The starting design is an 89-residue helical minibinder that sits against its target, a bacterial Pleckstrin homology domain-containing protein from Megasphaera, mainly through helices 4 and 5.

Target: MFADKDDKKFTLAEKNEIGFRKELYQNLLAEGEQVLLEFNAQRNVVVLTDRKIIGVRVEAYTARHKAALVIPYSKITAYSAEVSDNSEMDTEFKIWAPSVDCCTFRVLEDTIDMKEILHILVTYIG

Starting binder: GKSAAEKILLAKGFNPKYVKELVKALSKKVSEEEAEEFAKEAAEKLAKVKEKERHFKIMVKLVISMVKDNKSPEEILDIGIEYIDQALQ

The two are predicted to dock like this:
């Protein structure tokens, strides 16, 4: 369970080809569910699907122990997203959901197009 | 004066702006000896990576982010190199 605030914070470093780390998340996908974006998040992986956001945290010690934060879009009560024309600034988006409180996804400057992420959030959350 | 880590990375032709940012970030969390060892290993591995300058830039930004998040020295050094290893594949 993600009880620590650091456990609800992901730093997205770059966009992966979909399926690059599928062994970490494929068992969390429902039949017919489509992965739309996959991100490298240090040792972790973050995916946005057509139904939910999944953040998989891999324990550094053994790599055999991992935990998944799964937030269906239908359970998200609010989100915020920063969009900047200044490529020298990190940006972030946050989501709020019951029992999880706030999850923060930092996007390193000039590595990931926040507009791709925002498009999904607008499409599936509103 | 330039640190050994800075001298190594500049001699290998990496962008001075990002070299300075990396060394400054590392100095907040790791010893000069650890930063030197990191620079040697990173430079050696990045020489084999396609688009080495782009991957160097991303690795530097990752290190800066981990320093801001107060990650341990071991995490910062290990994750920085792991990123480069992923880029080799």
């Amino acid at each position: 369970m993600f009880a620590d605030k650091d456990d609800k914070k992901f730093t997205l470093a770059e966009k992966n080809e979909i399926g690059f780390r599928k062994e970490l998340y494929q068992n969390l996908l429902a039949e017919g569910e489509q992965v739309l974006l996959e991100f490298n998040a240090q040792r972790n992986v973050v995916v946005l699907t057509d139904r939910k956001i999944i953040g998989v945290r891999v324990e550094a010690y053994t790599a055999r122990h991992k935990a998944a934060l799964v937030i269906p879009y239908s359970k998200i009560t609010a989100y915020s997203a920063e969009v900047s024309d200044n490529s020298e600034m990190d940006t972030e988006f946050k989501i709020w959901a019951p029992s999880v409180d706030c999850c923060t996804f930092r996007v390193l400057e000039d590595t990931i197009d926040m507009k791709e992420i925002l498009h999904i959030l607008v499409t599936y959350i509103g | 004066g330039k640190s050994a880590a800075e001298k190594i990375l500049l001699a290998k032709g990496f962008n001075p702006k990002y070299v300075k940012e990396l060394v400054k970030a590392l100095s907040k969390k790791v010893s000069e000896e650890e930063a030197e060892e990191f620079a040697k290993e990173a430079a050696e591995k990045l020489a084999k990576v396609k688009e080495k300058e782009r991957h160097f830039k991303i690795m530097v930004k990752l290190v800066i982010s981990m320093v801001k998040d107060n990650k341990s020295p071991e995490e910062i050094l290990d994750i920085g190199i792991e990123y480069i290893d992923q880029a080799l594949q």

On helix 4, Leu62 rests against the target's Ala13, Gln42 and Leu108, with salt bridges on either side. Helix 5 lays Ile79 across the target's Gln42–Arg43 loop. All structures and binding effects here are computed rather than measured, and may be mistaken.

## Trial 1: Arginines on helix 5

The E82R+Q86R variant is one to drop, with far weaker predicted binding than the start. Glu82 pairs with target Arg43 and Gln86 hydrogen-bonds to target Asn40, but the variant has no reliable pose. Placing a positive charge opposite Arg43 may contribute.

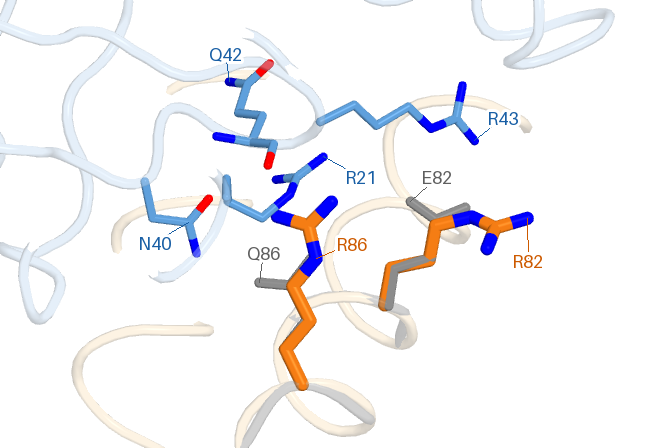
E82R+Q86R overlaid on the earlier pose, with old side chains gray, new ones orange, and target Arg21, Asn40, Gln42 and Arg43 blue. Only one of the repeated predictions is pictured each time, with dashes for its possible hydrogen bonds; the discussion ignores those that don't recur across predictions.

## Trial 2: Hydrophobic groups at 79 and 82

I79W+E82L is likely a large setback. Leucine cannot keep the salt bridge to target Arg43, and tryptophan may crowd the loop where Ile79 sits. With no dependable model of the complex, both explanations are tentative.

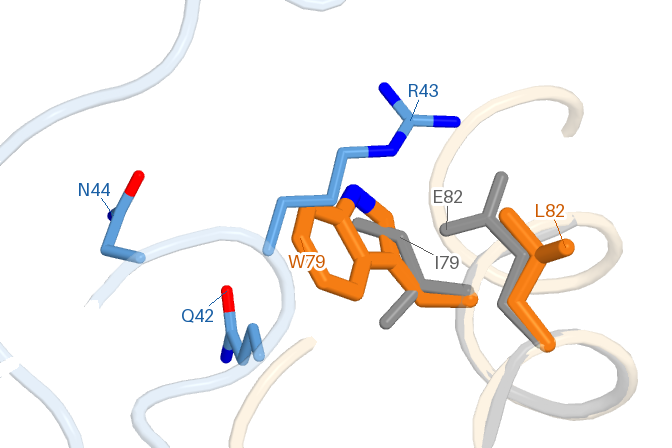
I79W+E82L overlaid on the earlier pose, beside target Gln42, Arg43 and Asn44.

## Trial 3: Reshaping 62 and 79

L62M+I79L alters the binder, and its predicted grip loosens. Both original side chains lean on target Gln42. Their replacements stay hydrophobic, yet the binder's placement becomes uncertain, suggesting that shape matters at one or both sites.

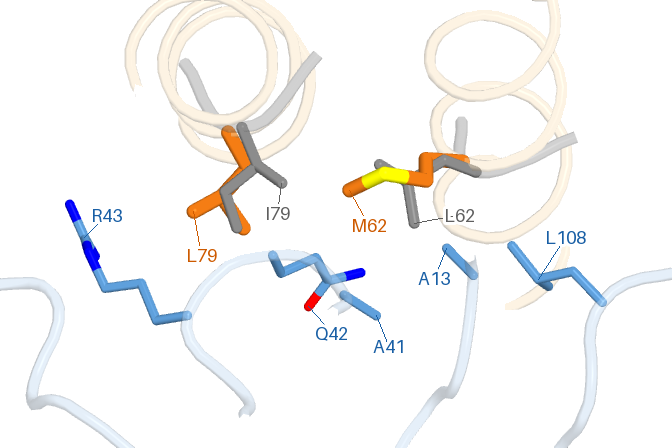
L62M+I79L near target Ala13, Gln42, Arg43 and Leu108.

## Trial 4: Amides on helix 4

Against the incumbent, still the starting design, I58N+D69Q computes as strongly negative for binding. Ile58 only grazes target Ala13, Glu14 and Thr111, while Asp69 forms salt bridges with target Lys9 and Arg106. No clear pose emerges, and either the lost charge or the new polarity at 58 could be responsible.

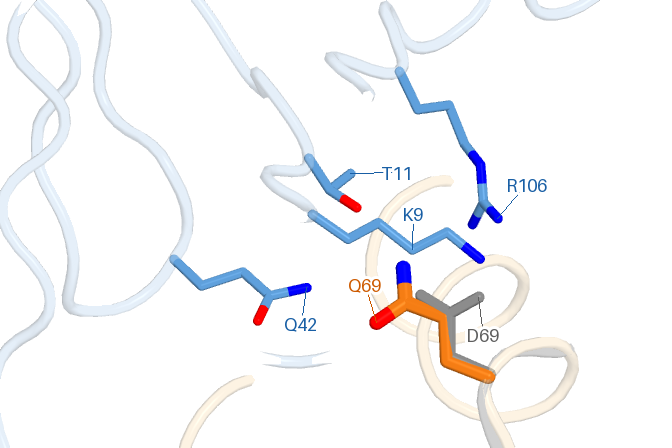
D69Q overlaid on the earlier pose, near target Lys9 and Arg106.

## Trial 5: Positions 65 and 71

What happens to predicted binding with S65E+K71N is that it falls sharply. Ser65 on helix 4 hydrogen-bonds to target Arg106, while the binder's loop residue Lys71 has no lasting partner. Glutamate may be too long for the serine's space, though the variant cannot be placed reliably.

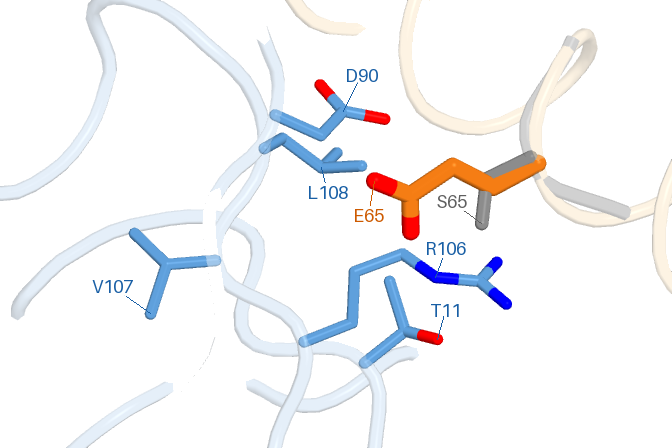
S65E overlaid on the earlier pose, near target Thr11, Asp90, Arg106 and Leu108.

## Trial 6: Lysine at 55

With H55K, predicted binding improves greatly. The histidine on helix 4 makes no consistent contact, but the longer, positively charged lysine reaches Glu14 on a target strand. This salt bridge apparently outweighs the loss of two links, from binder Lys17 to target Glu88 and binder Ser65 to target Arg106. H55K carries forward.

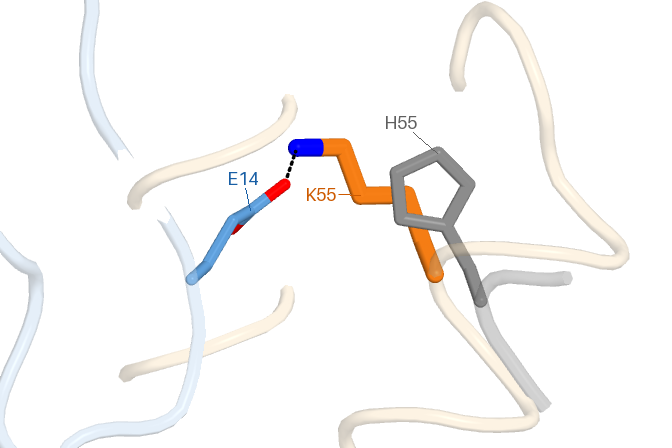
H55K beside target Glu14.

## Trial 7: Positions 61 and 65

The K61F+S65A variant is dropped, as it is predicted to bind worse. Phenylalanine still touches target Glu109 but gives up lysine's salt bridge and hydrogen bond there, plus its packing on target Thr111. Position 65 makes only glancing contact either way. Binder Lys57 also loses its hydrogen bond to target Asp110, so a looser hold on this loop is a plausible cause.

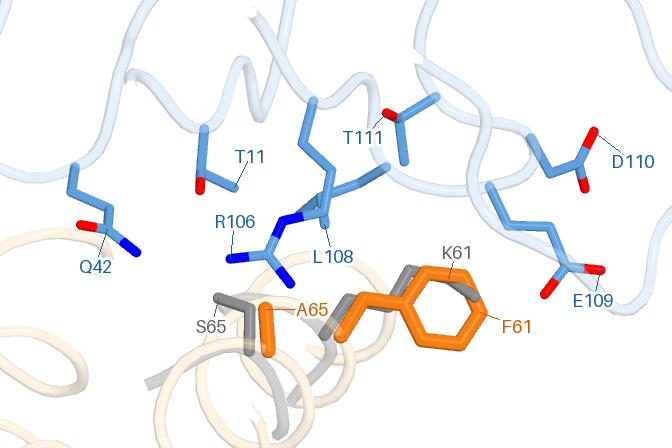
K61F+S65A near target Arg106, Leu108, Glu109, Asp110 and Thr111.

## Trial 8: Trading leucine and glutamine

L62Q+Q86L is likely an improvement, and becomes the incumbent. Gln62 keeps the contact with target Ala13 and trades other packing for a hydrogen bond to target Gln42's backbone. Leu86 gives up the bond to target Asn40 and settles against target Phe20 and Arg21, where an aromatic ring and arginine's carbon stem suit a greasy side chain.

Binder Ser65 regains its bond to target Arg106, while Asp69 loses target Lys9. Neither change can take sole credit.

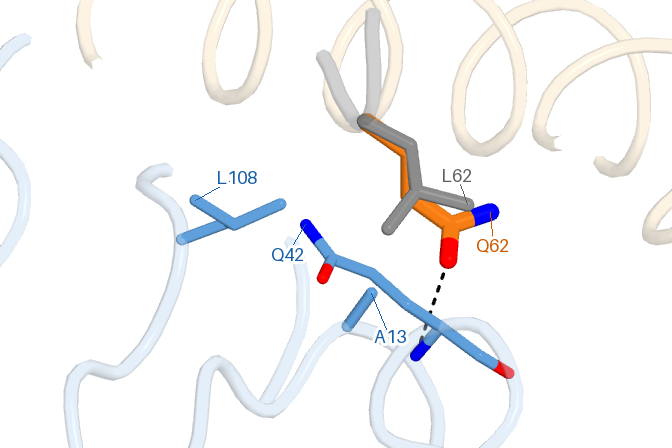
L62Q among target Ala13, Gln42 and Leu108.

## Trial 9: Positions 62 and 83

Q62W+Y83K alters both main helices, and the modelled grip loosens drastically, leaving no trustworthy pose. Tryptophan adds bulk where Gln62 meets the target's backbone, and lysine removes the tyrosine that packs against and hydrogen-bonds to target Glu14. Either could do the damage.

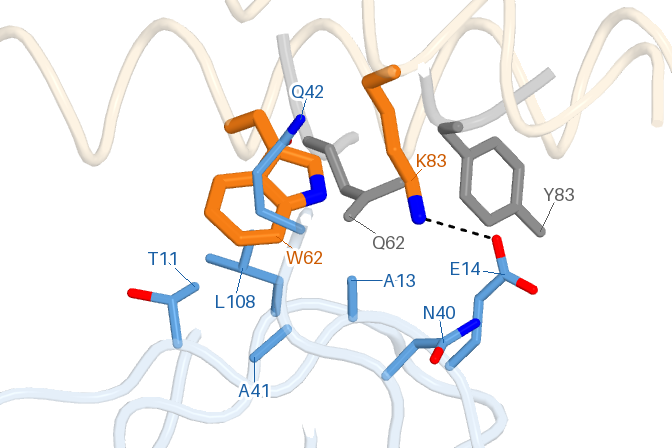
Q62W+Y83K near target Ala13, Glu14, Asn40 and Gln42.

## Trial 10: Positions 78 and 86

Compared with the incumbent, D78G+L86M computes as flat for binding and is not kept. Asp78 only brushes target Arg43, so there is little contact to lose. Met86 holds target Phe20 but not Arg21. Binder Gln62 gains contacts while Lys61 loses a hydrogen bond, and these shifts may cancel.

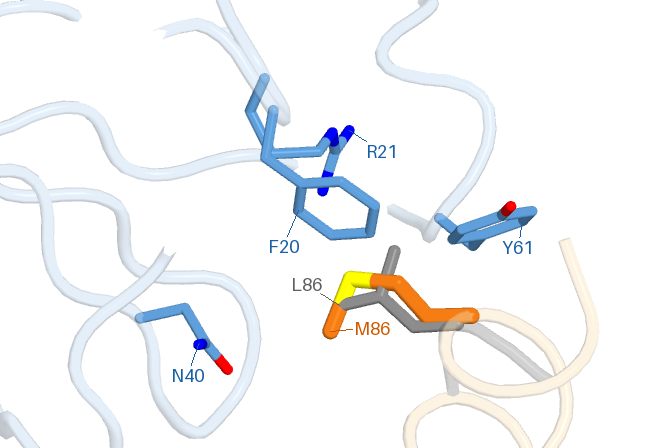
L86M near target Phe20, Arg21, Asn40 and Tyr61.

## Trial 11: Arginine at 57

What K57R does to predicted binding is leave it about level, so the incumbent stays. Arginine reproduces lysine's salt bridge to target Asp110 and its hydrogen bond to that residue's backbone, suggesting that either cation serves. Binder Lys61 loses its hydrogen bond to target Glu109 at no evident cost.

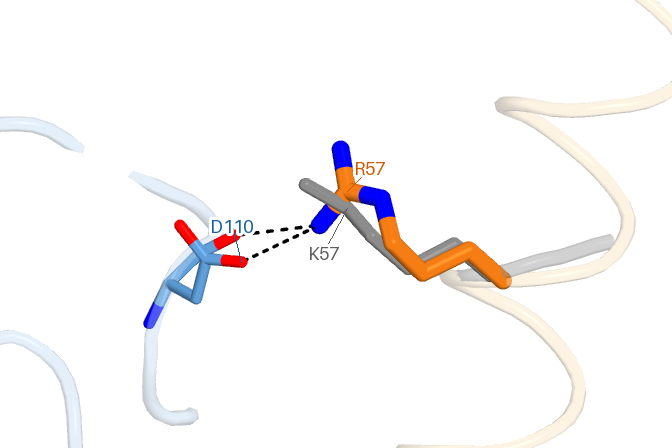
K57R beside target Asp110.

## Trial 12: Positions 21 and 61

With E21R+K61L, computed binding improves, and both changes carry forward. On helix 2, an unpartnered glutamate becomes an arginine that takes over Lys61's salt bridge to target Glu109. Leu61 packs against target Leu108 and Glu109, so two residues seem to share lysine's charged and nonpolar jobs.

Binder Lys17 recovers target Glu88 and Gln62 adds contacts with target Ala41 and Gln42, although positions 57 and 61 lose their hydrogen bonds to the target's backbone.

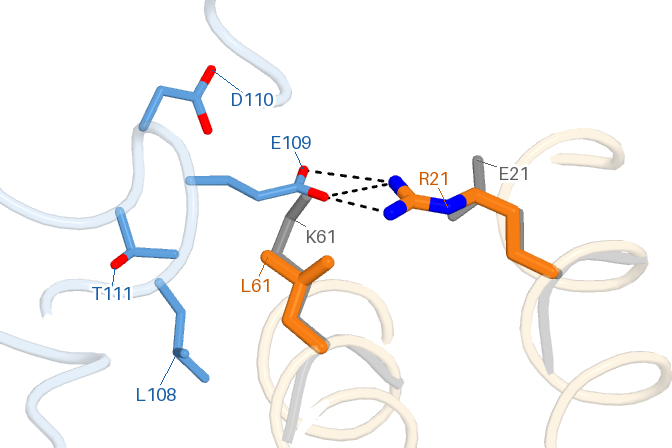
E21R+K61L near target Leu108, Glu109, Asp110 and Thr111.

## Trial 13: Alanine at 79

The I79A variant is a drop, expected to bind worse. Isoleucine covers target Gln42 and Arg43, whereas alanine scarcely reaches Arg43. Binder Leu61 and Gln62 lose contacts too, and polar links regained by Lys57 and Asp69 apparently cannot compensate.

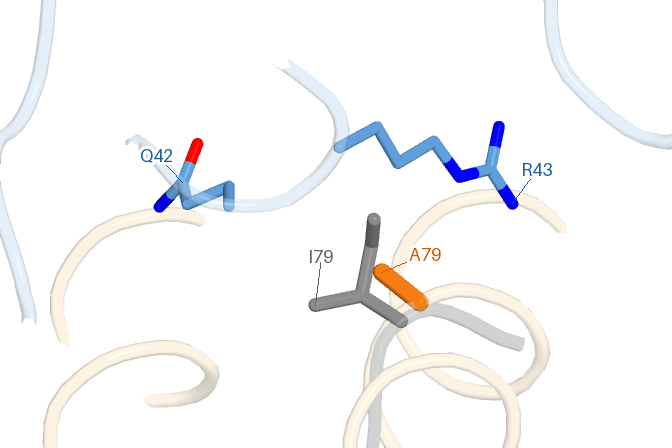
I79A beside target Gln42 and Arg43.

## Trial 14: Positions 58 and 62

I58M+Q62Y is likely a major setback. Position 58 keeps target Ala13 but swaps Glu14 for Thr111, while Tyr62 still bonds to target Gln42's backbone and trades Ala41 for Leu108. Binder Ser65 and Tyr83 both lose contacts, hinting that the longer side chains disturb the surrounding fit.

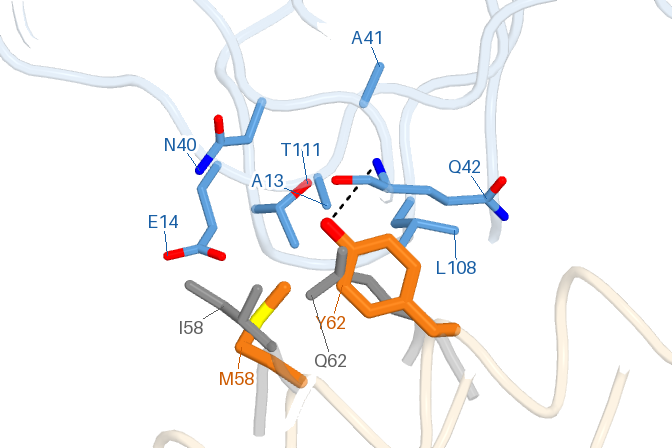
I58M+Q62Y among target Ala13, Glu14, Gln42, Leu108 and Thr111.

## Trial 15: Threonine at 86

The binder takes on L86T, and its predicted grip loosens. Smaller and more polar than leucine, threonine touches target Phe20 but no longer target Arg21. Since methionine shed that contact without a net penalty, reduced hydrophobic bulk may matter more, as may binder Leu61's parting from target Leu108.

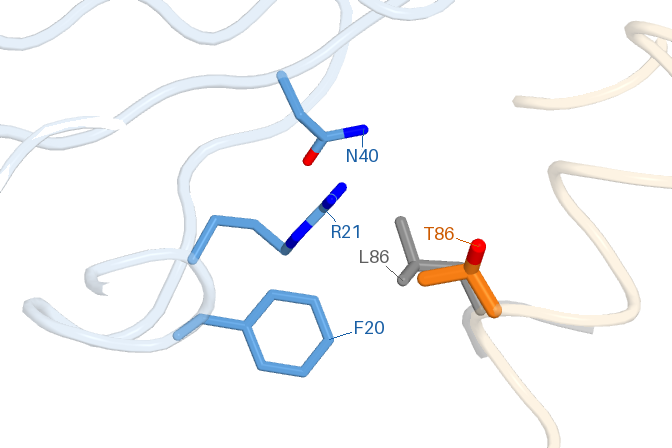
L86T near target Phe20, Arg21 and Asn40.

## Trial 16: Phenylalanine at 83

Set against the incumbent, Y83F computes as neutral for binding and is not adopted. The ring still lies on target Glu14 without the hydrogen bond, so the hydroxyl looks dispensable. A salt bridge from binder Lys71 to target Asp6 also disappears.

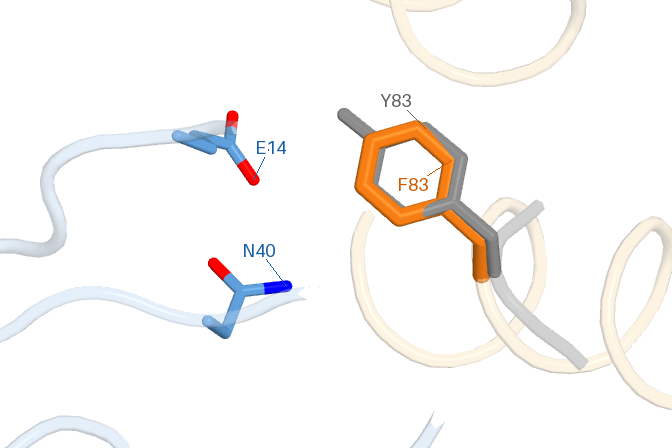
Y83F beside target Glu14 and Asn40.

## Trial 17: Serine in the loop

What happens with K71S is that predicted binding stays put, as does the incumbent. Serine gives up the salt bridge to target Asp6 and finds no replacement. That pair seems to add little, as is common for charges that water can surround.

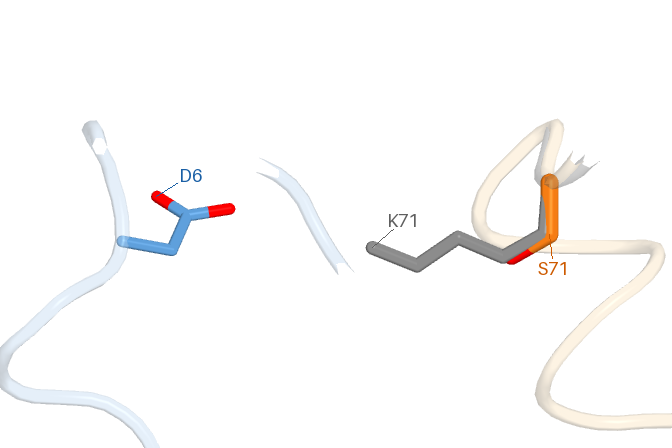
K71S near target Asp6.

## Trial 18: Positions 57 and 58

With K57Y+I58T, modelled binding weakens greatly. Tyr57 exchanges the salt bridge to target Asp110 for hydrogen bonds to target Glu109, and Thr58 keeps target Ala13 but loses Glu14. The new bonds apparently fail to repay the lost charge and packing.

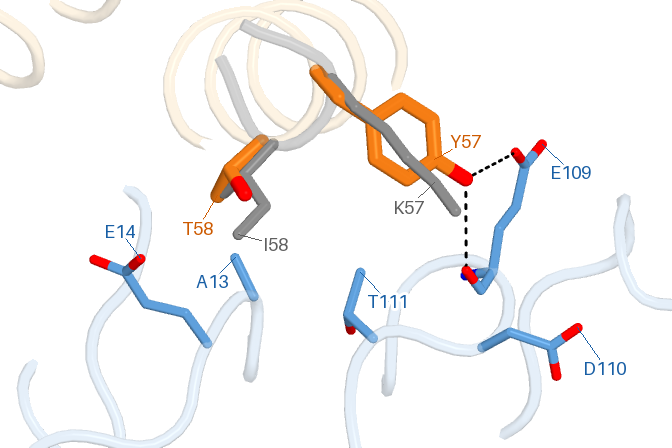
K57Y+I58T near target Ala13, Glu14, Glu109 and Asp110.

## What this target wants

The best design is the incumbent from trial 12, E21R+H55K+K61L+L62Q+Q86L. It has a confidently modelled interface and is predicted to bind far better than the start.

Final binder: GKSAAEKILLAKGFNPKYVKRLVKALSKKVSEEEAEEFAKEAAEKLAKVKEKERKFKIMVLQVISMVKDNKSPEEILDIGIEYIDLALQ

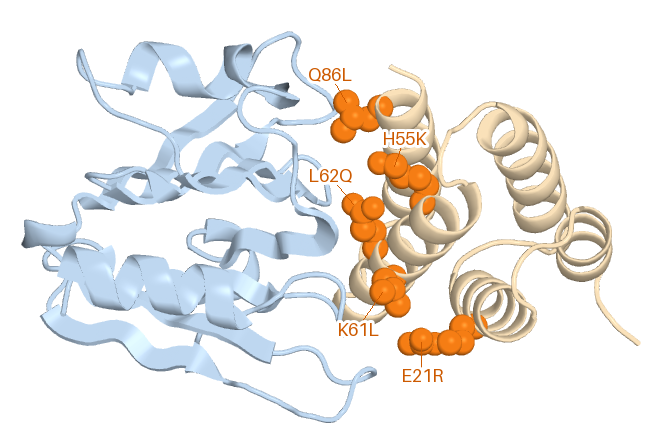
The final complex, with the target pale blue, the binder pale orange and side chains that differ from the start as orange spheres.

The predictions favor positive charges facing the target's acids: binder Arg54 and Lys55 at Glu14, lysine or arginine at 57 for Asp110, Arg21 at Glu109, and Lys17 at Glu88. Lys55 is the one gain traced to a single change. The binder's Asp69 and Glu82 answer target Arg106 and Arg43.

For packing, they favor aliphatic side chains at binder positions 58, 61, 79 and 86 and an aromatic ring at 83, with Gln62 and a small Ser65 supplying hydrogen bonds around target Gln42. The binder's Lys71 and the Tyr83 hydroxyl appear optional.

They argue against shrinking Ile79 or Leu86. With less certainty, because the evidence comes from paired changes, they also discourage aromatics at 57, 61, 62 or 79, replacing Ile58, glutamate at 65, lysine at 83, and removing the acids at 69 and 82.